Designing an antibody against a Microbacterium helix-turn-helix protein

The target is an HTH cro/C1-type domain-containing protein from Microbacterium, or possibly one domain of it.

Target sequence: MNITEDAAAMQLLDPSTARRIRERSGLTQVRVAAELDVTPYTVQRWESGTSRPRGGMRLRYARLLASLNAAIPAE

The binder is an antibody Fv with a heavy chain (HC) and a light chain (LC), each numbered sequentially.

Starting design: VH: EVQLVESGGALVQPGRSLRLSCAASGFTSSNGSMHWVRQAPGKGLEWVSGIDIGEDPIGYADSVKGRFTISRDNAKNSLYLQVNSLRAEDTALYYCVKIRFYYDEDNGYIYYPVYWGQGTLVTVSS VL: DIVMTQFPLSLPVTPGEPASISCRSSQSLVDDDDDIFLDWYLQKPGQSPQLLIYLVSNRASGVPDRFSGSGSGTDFTLKISRVEAEDVGVYYCMQSYEPPTFGQGTRLEIK

Modelled complex:
Amino acid sequence: MNITEDAAAMQLLDPSTARRIRERSGLTQVRVAAELDVTPYTVQRWESGTSRPRGGMRLRYARLLASLNAAIPAE
Amino acid sequence: EVQLVESGGALVQPGRSLRLSCAASGFTSSNGSMHWVRQAPGKGLEWVSGIDIGEDPIGYADSVKGRFTISRDNAKNSLYLQVNSLRAEDTALYYCVKIRFYYDEDNGYIYYPVYWGQGTLVTVSS
Amino acid sequence: DIVMTQFPLSLPVTPGEPASISCRSSQSLVDDDDDIFLDWYLQKPGQSPQLLIYLVSNRASGVPDRFSGSGSGTDFTLKISRVEAEDVGVYYCMQSYEPPTFGQGTRLEIK
């Protein structure tokens, strides 16, 4: 992914946006947590806004969300 | 062999501070979350705080908020707990806990190893 | 905080007999995706705790199949189909729906 794609992916880290993308993809918080090697509690807090990803995890989570968002079927 | 070794526990007076450390060894990466769980003598378990690999605290138990600070150093594979304004009720054995939680694509399983150290004892007594 | 309440607190069992431990949460542990954030730990005498069951019913690696978990909402159960001497210890349920909290523990003893 190039820097422009990463910058766009970072916009998906908004808690409500991230939750919506995951839900529309049909994935559980447990499954997303397992993808990132974090506990389900961590993903729950990211989606509620009571915690946020930092460092390299920001990009990993943003890229996952971007991949999921691109895979959501058009209605 | 994977190992978690806690240190920094001591006998201290109320109002004092300590820095607890946990050294993780034998792990192939710093992946996963790290946590402090404490157990007062003869009592049950209490989760204190956790921190993911991104080094932002997941949270703190209400009993320690504002007094305790969790941190980790991924390069050293180490976990820390700064414990300030210690009270008698903070007397406990403090465990370092490392949690991995990941999907094994080859087998289709979620893999959930949880590793515990042996604990470091903090005693707060007048 | 979510309060976790275990029953019984003390459980004397004859070897070879079944055992059952109940855990009740002060609020539902089920999220919108029907995931249930309840785990069970065992602390054997003189040892650190070890994960036994995760997400209600999944056995951790190396845990014998005589251990099983069930439940939903606020009511959860750990069952041991045939108690063995090495099962002695304190059993804790733990929720991770909010900041994690443990039950008070159930001490299983051989009588």
């Amino acid at each position: 992914m190039n820097i422009t794609e990463d910058a766009a992916a970072m916009q998906l880290l908004d808690p409500s946006t991230a939750r919506r993308i995951r839900e529309r993809s049909g994935l559980t918080q447990v499954r997303v947590a397992a993808e990132l090697d974090v506990t389900p509690y961590t993903v729950q807090r990211w989606e509620s806004g009571t915690s946020r990803p930092r460092g390299g995890m920001r990009l990993r989570y943003a890229r996952l969300l971007a991949s999921l968002n691109a895979a959501i079927p058009a209605e | 062999e994977v190992q978690l070794v806690e240190s920094g526990g001591a006998l201290v007076q109320p109002g004092r501070s300590l820095r607890l450390s946990c050294a993780a060894s034998g792990f192939t990466s710093s992946n996963g979350s790290m946590h402090w769980v404490r157990q007062a003598p003869g009592k049950g378990l209490e989760w204190v705080s956790g921190i993911d690999i991104g080094e932002d605290p997941i949270g703190y138990a209400d009993s320690v908020k504002g007094r305790f600070t969790i941190s980790r150093d991924n390069a050293k594979n180490s976990l820390y707990l700064q414990v300030n304004s210690l009270r008698a009720e903070d007397t406990a054995l403090y465990y370092c806990v490392k949690i991995r939680f990941y999907y094994d694509e080859d087998n289709g399983y979620i893999y959930y190893p949880v590793y515990w150290g042996q604990g470091t004892l903090v005693t707060v007594s007048s | 905080d979510i309060v976790m309440t275990q029953f019984p607190l003390s459980l004397p069992v004859t070897p070879g007999e079944p055992a059952s431990i109940s855990c009740r949460s002060s609020q539902s542990l089920v999220d919108d995706d029907d995931d249930i954030f309840l785990d069970w730990y065992l602390q054997k005498p003189g040892q650190s705790p070890q994960l036994l069951i995760y997400l209600v019913s999944n056995r951790a690696s190396g845990v014998p199949d005589r251990f099983s978990g069930s439940g939903s909402g606020t009511d959860f159960t750990l069952k041991i189909s045939r108690v063995e001497a090495e099962d002695v210890g304190v059993y804790y349920c733990m929720q991770s729906y909010e900041p994690p909290t443990f039950g008070q523990g159930t001490r299983l003893e051989i009588k």

The site spans two short target helices and their neighboring loops. It offers nonpolar surface at Val30, Ala34, Pro40 and Tyr41, an acid at Asp37, hydroxyls at Thr39 and Thr42, and several arginines. Initially, HC CDR-H3 covers the stretch from Val30 to Pro40, HC CDR-H2 reaches toward Arg54, and LC CDR-L1 faces Arg19 and Arg22.

All structures and binding effects described here come from computational prediction, not laboratory measurement. Each trial is compared with the parent sequence, the best design up to that point.

Trial 1. Changing HC asparagine 31 to glycine, LC serine 96 to phenylalanine and LC glutamate 98 to serine leaves predicted binding about the same. LC Phe96 reaches target Thr39, while the other two positions stay peripheral. Hydrogen bonds appear from HC Gly32 to target Asp37 and from HC Asp52 to target Thr42, but nonpolar contacts with target Ala33 and Tyr41 are lost. Gains and losses may cancel, and the parent sequence stays.

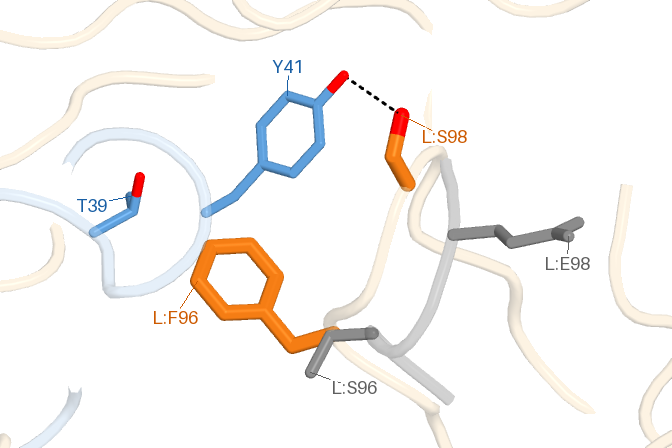
LC serine 96 to phenylalanine and glutamate 98 to serine near target Thr39 and Tyr41, with the old binder overlaid on the new pose, old side chains gray, new ones orange and target residues blue. Throughout, dashed lines are the polar contacts of just the one model drawn; only those that persist from model to model count as bonds in the text.

Trial 2. HC isoleucine 99 to arginine, in CDR-H3, is predicted to impair binding. The isoleucine rests against target Thr39, and the variant has no reliable placement on the target. A long, charged side chain probably fits poorly where a compact, branched one sat. The mutation is dropped.

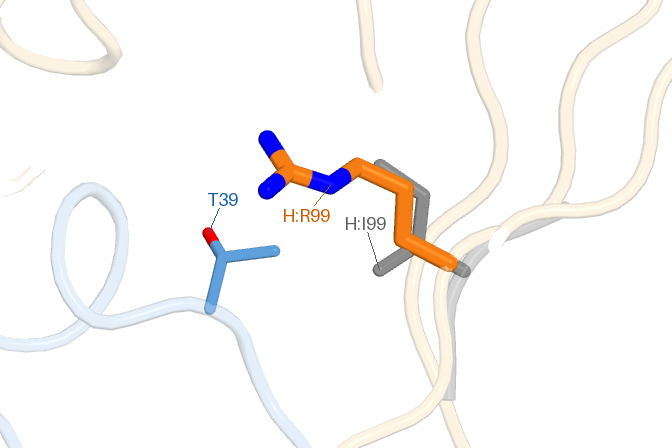
HC isoleucine 99 to arginine beside target Thr39, overlaid on the parent pose.

Trial 3. With HC isoleucine 99 to histidine, HC phenylalanine 101 to glutamate and LC aspartate 32 to tryptophan, the design is predicted to bind worse. The mutations replace the residue against target Thr39, an aromatic ring covering target Val30, Ala33, Ala34, Val38 and Pro40, and an acid paired with target Arg19. The new pose is uncertain and any of these could be responsible. None is kept.

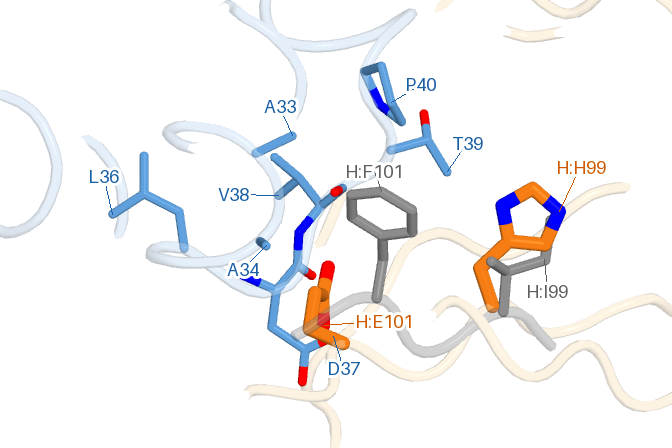
HC phenylalanine 101 to glutamate and isoleucine 99 to histidine near target Ala34, Thr39 and Pro40, overlaid on the parent pose.

Trial 4. HC arginine 100 to tyrosine is predicted to impair binding severely. The arginine lies against target Asp37 and forms a salt bridge with it. Tyrosine cannot supply the positive charge, which probably explains why no dependable complex emerges. Arginine stays.

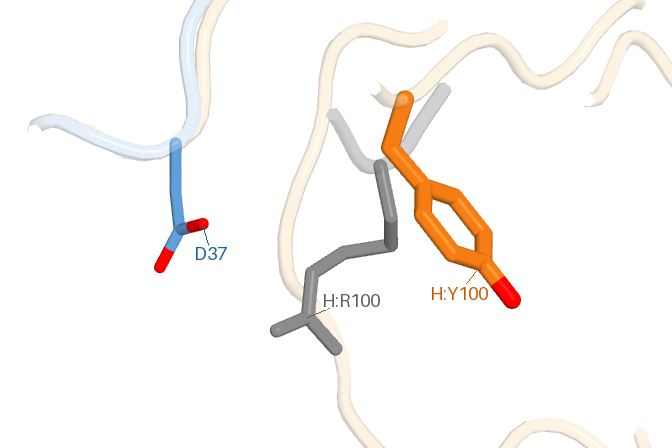
HC arginine 100 to tyrosine beside target Asp37.

Trial 5. A variant carrying HC glycine 32 to lysine and LC tyrosine 97 to arginine is predicted to bind far worse. The glycine only grazes target Asp37, and the tyrosine target Tyr41 and Gln44, so lost contacts explain little. The variant's pose is unresolved. Crowding at the glycine or added positive charge near an arginine-rich site might contribute. Both mutations are discarded.

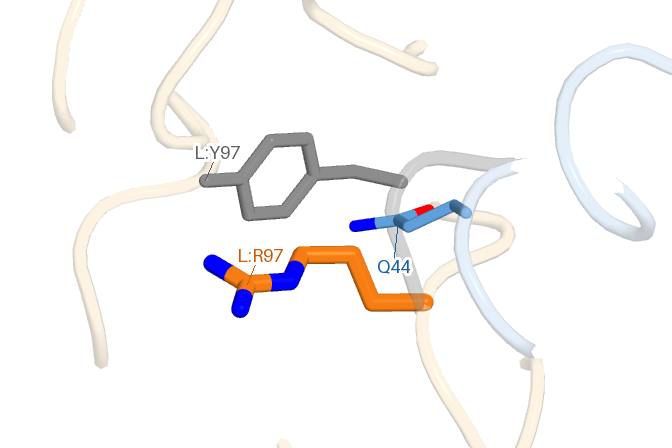
LC tyrosine 97 to arginine near target Gln44.

Trial 6. Together, HC isoleucine 99 to leucine, arginine 100 to glycine and tyrosine 102 to isoleucine are predicted to impair binding. No trustworthy pose results. Losing the salt bridge to target Asp37 is a plausible cause, given trial 4. However, the residue against target Thr39 also changes shape, and a ring skirting target Ala34 and Asp37 disappears. The parent sequence is retained.

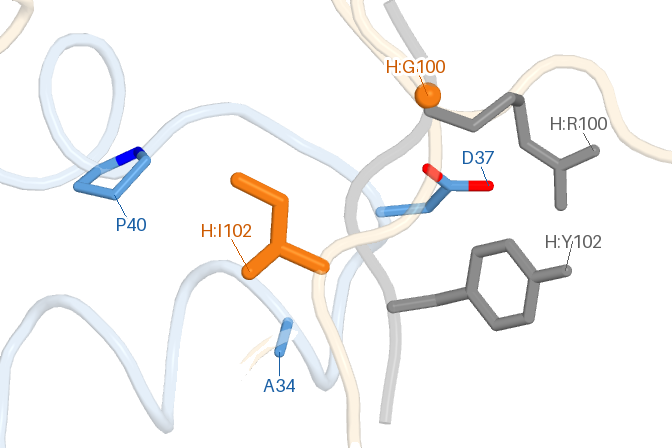
HC tyrosine 102 to isoleucine and arginine 100 to glycine near target Ala34, Asp37 and Pro40, overlaid on the parent pose.

Trial 7. Mutating HC phenylalanine 101 to aspartate gives a design predicted to bind much worse, with no settled position on the target. Aspartate is too small to cover the nonpolar patch around target Ala34, Val38 and Pro40, and would bring a negative charge near target Asp37. This position appears to need a hydrophobic side chain, consistent with the glutamate variant in trial 3. Phenylalanine remains.

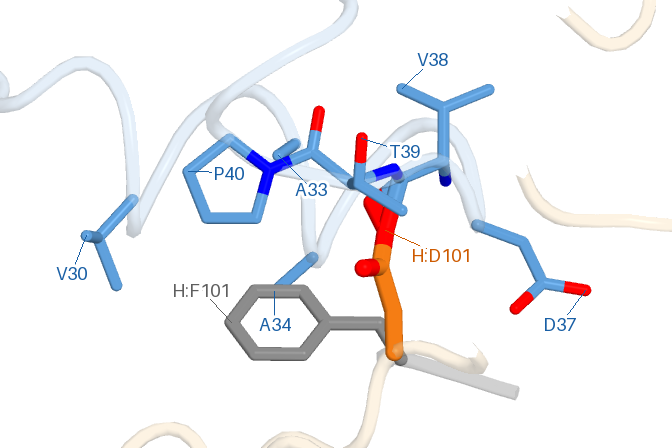
HC phenylalanine 101 to aspartate among target Val30, Ala34, Asp37, Val38 and Pro40.

Trial 8. HC aspartate 52 to glutamate, glycine 54 to aspartate and aspartate 56 to glutamate, all in CDR-H2, are jointly predicted to improve binding. HC Asp52 hardly reached the target. Glu52, one methylene longer, nestles against target Val38 and Thr42 and hydrogen-bonds to both the Thr39 and Thr42 side chains and the Thr39 backbone.

HC Asp54 contacts target Arg54 and Met57 and hydrogen-bonds to the Arg54 backbone, where glycine offered little. HC Glu56 keeps the salt bridge to target Arg54 but loses a hydrogen bond to target Ser51. Better reach toward hydrogen-bond donors probably helps, although the contributions cannot be separated. This becomes the parent sequence.

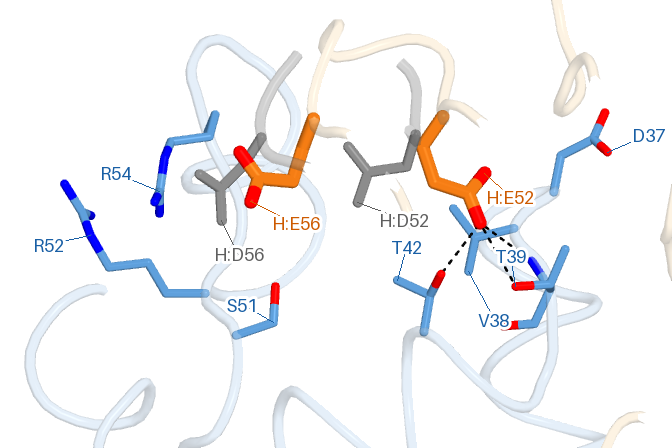
HC aspartate 52 to glutamate and aspartate 56 to glutamate with target Val38, Thr39, Thr42, Ser51 and Arg54.

Trial 9. The combination of HC glycine 32 to alanine, glutamate 52 to aspartate and isoleucine 53 to threonine is predicted to bind far worse, and its pose is doubtful. Shortening HC Glu52 probably weakens its hydrogen bonds to target Thr39 and Thr42. Yet the starting design tolerated aspartate here, so the other mutations may matter, despite those positions only brushing target Asp37 and Met57. All are rejected.

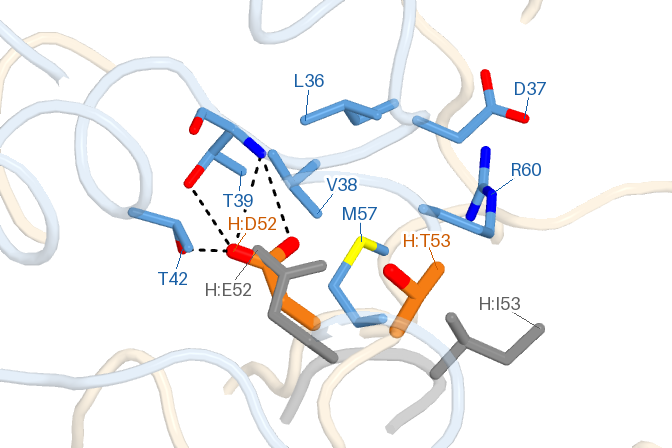
HC glutamate 52 to aspartate and isoleucine 53 to threonine near target Thr39, Thr42 and Met57.

Trial 10. HC histidine 35 to asparagine with HC isoleucine 58 to histidine is predicted to impair binding. HC position 35 loses its marginal contact with target Thr39. HC His58 still meets target Tyr41, and its backbone adds a hydrogen bond to target Arg45. Elsewhere, the LC loses its salt bridge to target Arg19, a hydrogen bond to Gln44 and a contact with Tyr41. These distant losses may outweigh the local gain, and the parent sequence stands.

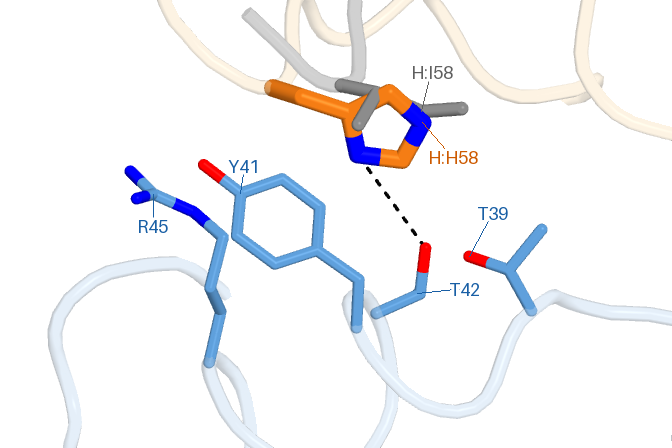
HC isoleucine 58 to histidine near target Tyr41 and Arg45.

Trial 11. HC tyrosine 103 to histidine makes little difference to predicted binding. Both rings lie against target Arg31 and Ala34, with the same backbone hydrogen bond to Ala34. Histidine adds a hydrogen bond to Arg31, perhaps worth little because water competes for it. Tyrosine is kept.

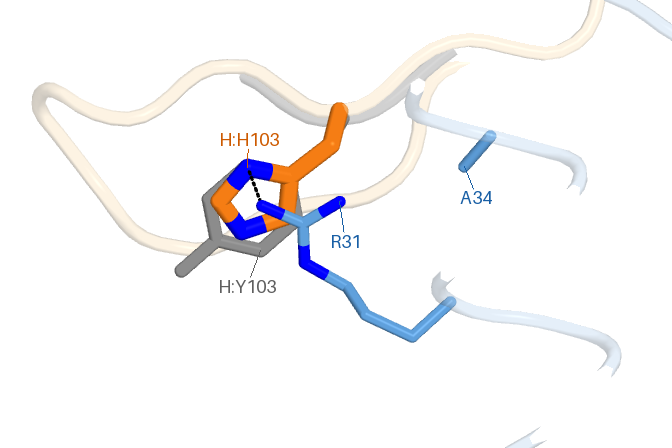
HC tyrosine 103 to histidine beside target Arg31 and Ala34.

Trial 12. HC arginine 100 to tyrosine, now on the current parent sequence, is again predicted to bind far worse. Without the salt bridge to target Asp37, the complex is once more poorly defined. The remodeled CDR-H2 apparently cannot compensate, so arginine stays.

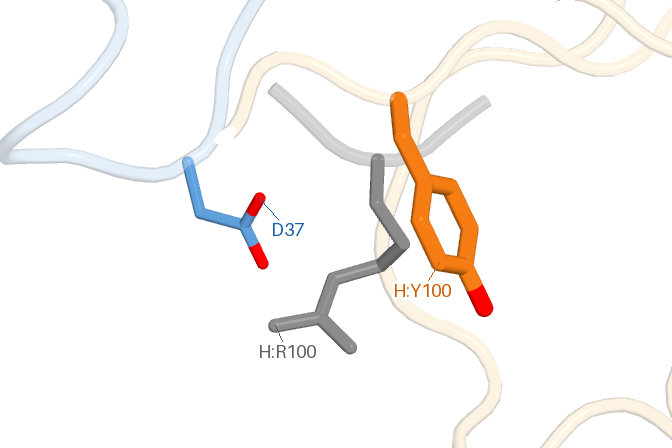
HC arginine 100 to tyrosine facing target Asp37.

Trial 13. HC glutamate 52 to leucine is predicted to impair binding greatly, leaving no credible pose. Leucine could in principle cover target Val38, but its side chain cannot hydrogen-bond to target Thr39 or Thr42. This single mutation suggests that the position needs a polar tip, which both aspartate and glutamate provide. Glutamate is retained.

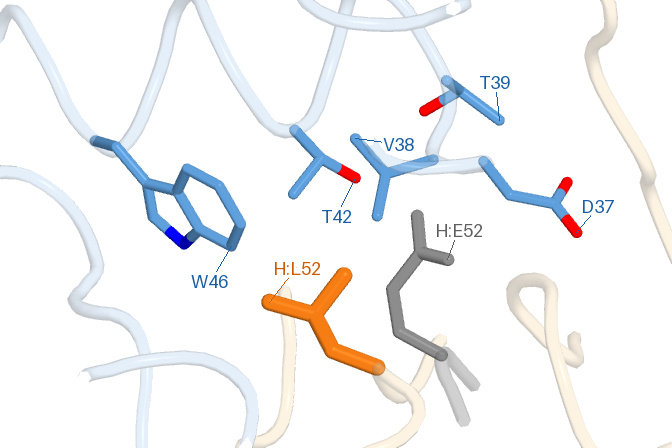
HC glutamate 52 to leucine near target Val38, Thr39 and Thr42.

Trial 14. With HC isoleucine 110 to valine and LC aspartate 32 to serine, the design is predicted to bind better. The isoleucine contacted target Ala34, while the smaller valine also meets Val30 and Arg31. LC Ser32 replaces the salt bridge to target Arg19 with a hydrogen bond.

Nearby, HC Phe101 exchanges target Val30 and Ala33 for Val38 and Thr39, LC Asp33 gains a hydrogen bond to the target Gln29 backbone, and HC Tyr103 loses its backbone bond to target Ala34. The smaller residues may let the loops settle more closely, though neither can be credited alone. Both enter the parent sequence.

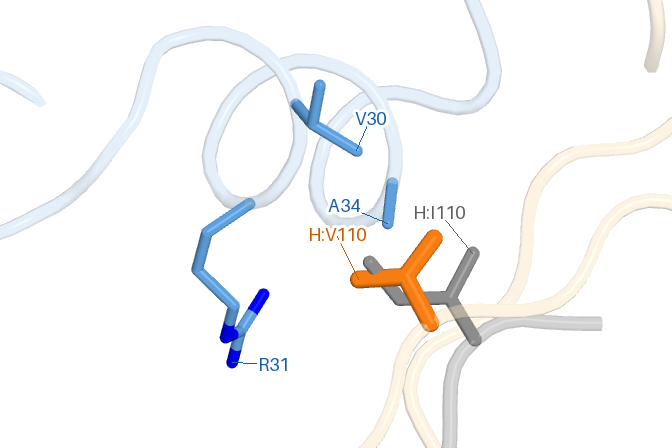
HC isoleucine 110 to valine against target Val30, Arg31 and Ala34.

Trial 15. HC phenylalanine 101 to tryptophan is predicted to improve binding. Like phenylalanine, it contacts target Ala34, Val38, Thr39 and Pro40, and its backbone hydrogen-bonds to target Asp37. The HC Pro57 backbone also gains a hydrogen bond to target Arg45. The unchanged local contacts do not explain the gain, but the larger ring may cover the patch more fully. The mutation is kept.

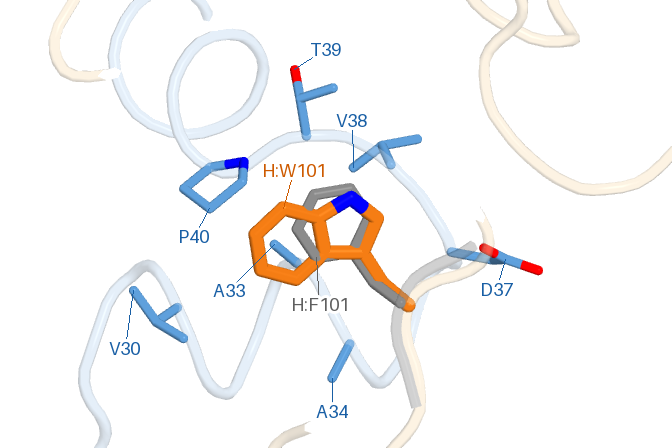
HC phenylalanine 101 to tryptophan with target Ala34, Asp37, Val38, Thr39 and Pro40.

The best design overall combines the mutations of trials 8, 14 and 15. It is predicted to bind far better than the start, with a confidently modeled interface.

Final design: VH: EVQLVESGGALVQPGRSLRLSCAASGFTSSNGSMHWVRQAPGKGLEWVSGIEIDEEPIGYADSVKGRFTISRDNAKNSLYLQVNSLRAEDTALYYCVKIRWYYDEDNGYVYYPVYWGQGTLVTVSS VL: DIVMTQFPLSLPVTPGEPASISCRSSQSLVDSDDDIFLDWYLQKPGQSPQLLIYLVSNRASGVPDRFSGSGSGTDFTLKISRVEAEDVGVYYCMQSYEPPTFGQGTRLEIK

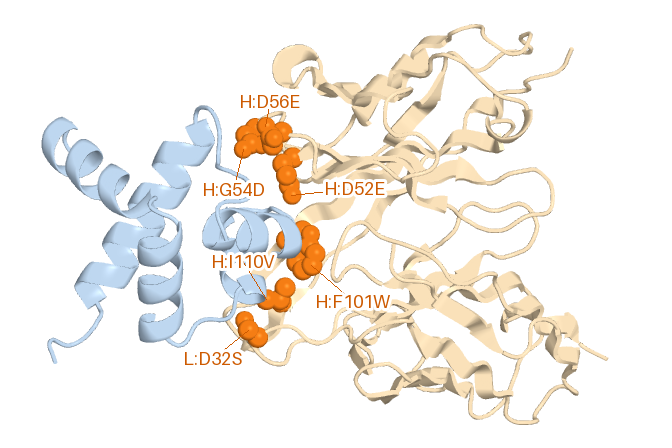
The whole final complex, with the target pale blue, the binder pale orange and side chains differing from the start shown as orange spheres.

The predictions favor three main anchors: arginine at HC 100 for target Asp37, a large aromatic at HC 101 over target Ala34 to Pro40, and glutamate at HC 52 for target Thr39 and Thr42. Acids at HC 54 and 56 facing target Arg54, valine at HC 110 and serine at LC 32 are favored too, though only as parts of combinations. Throughout, the supporting interface is much like that of the final design, where LC Asp33 pairs with target Arg22, and hydrophobic HC Ile58, LC Phe37 and LC Pro99 cover target Val30, Pro40 and Tyr41.

The predictions disfavor losing the positive charge at HC 100, an acid at HC 101, leucine at HC 52 and arginine at HC 99. More tentatively, they favor leaving HC Gly32 alone, since both variants that enlarge it fare far worse.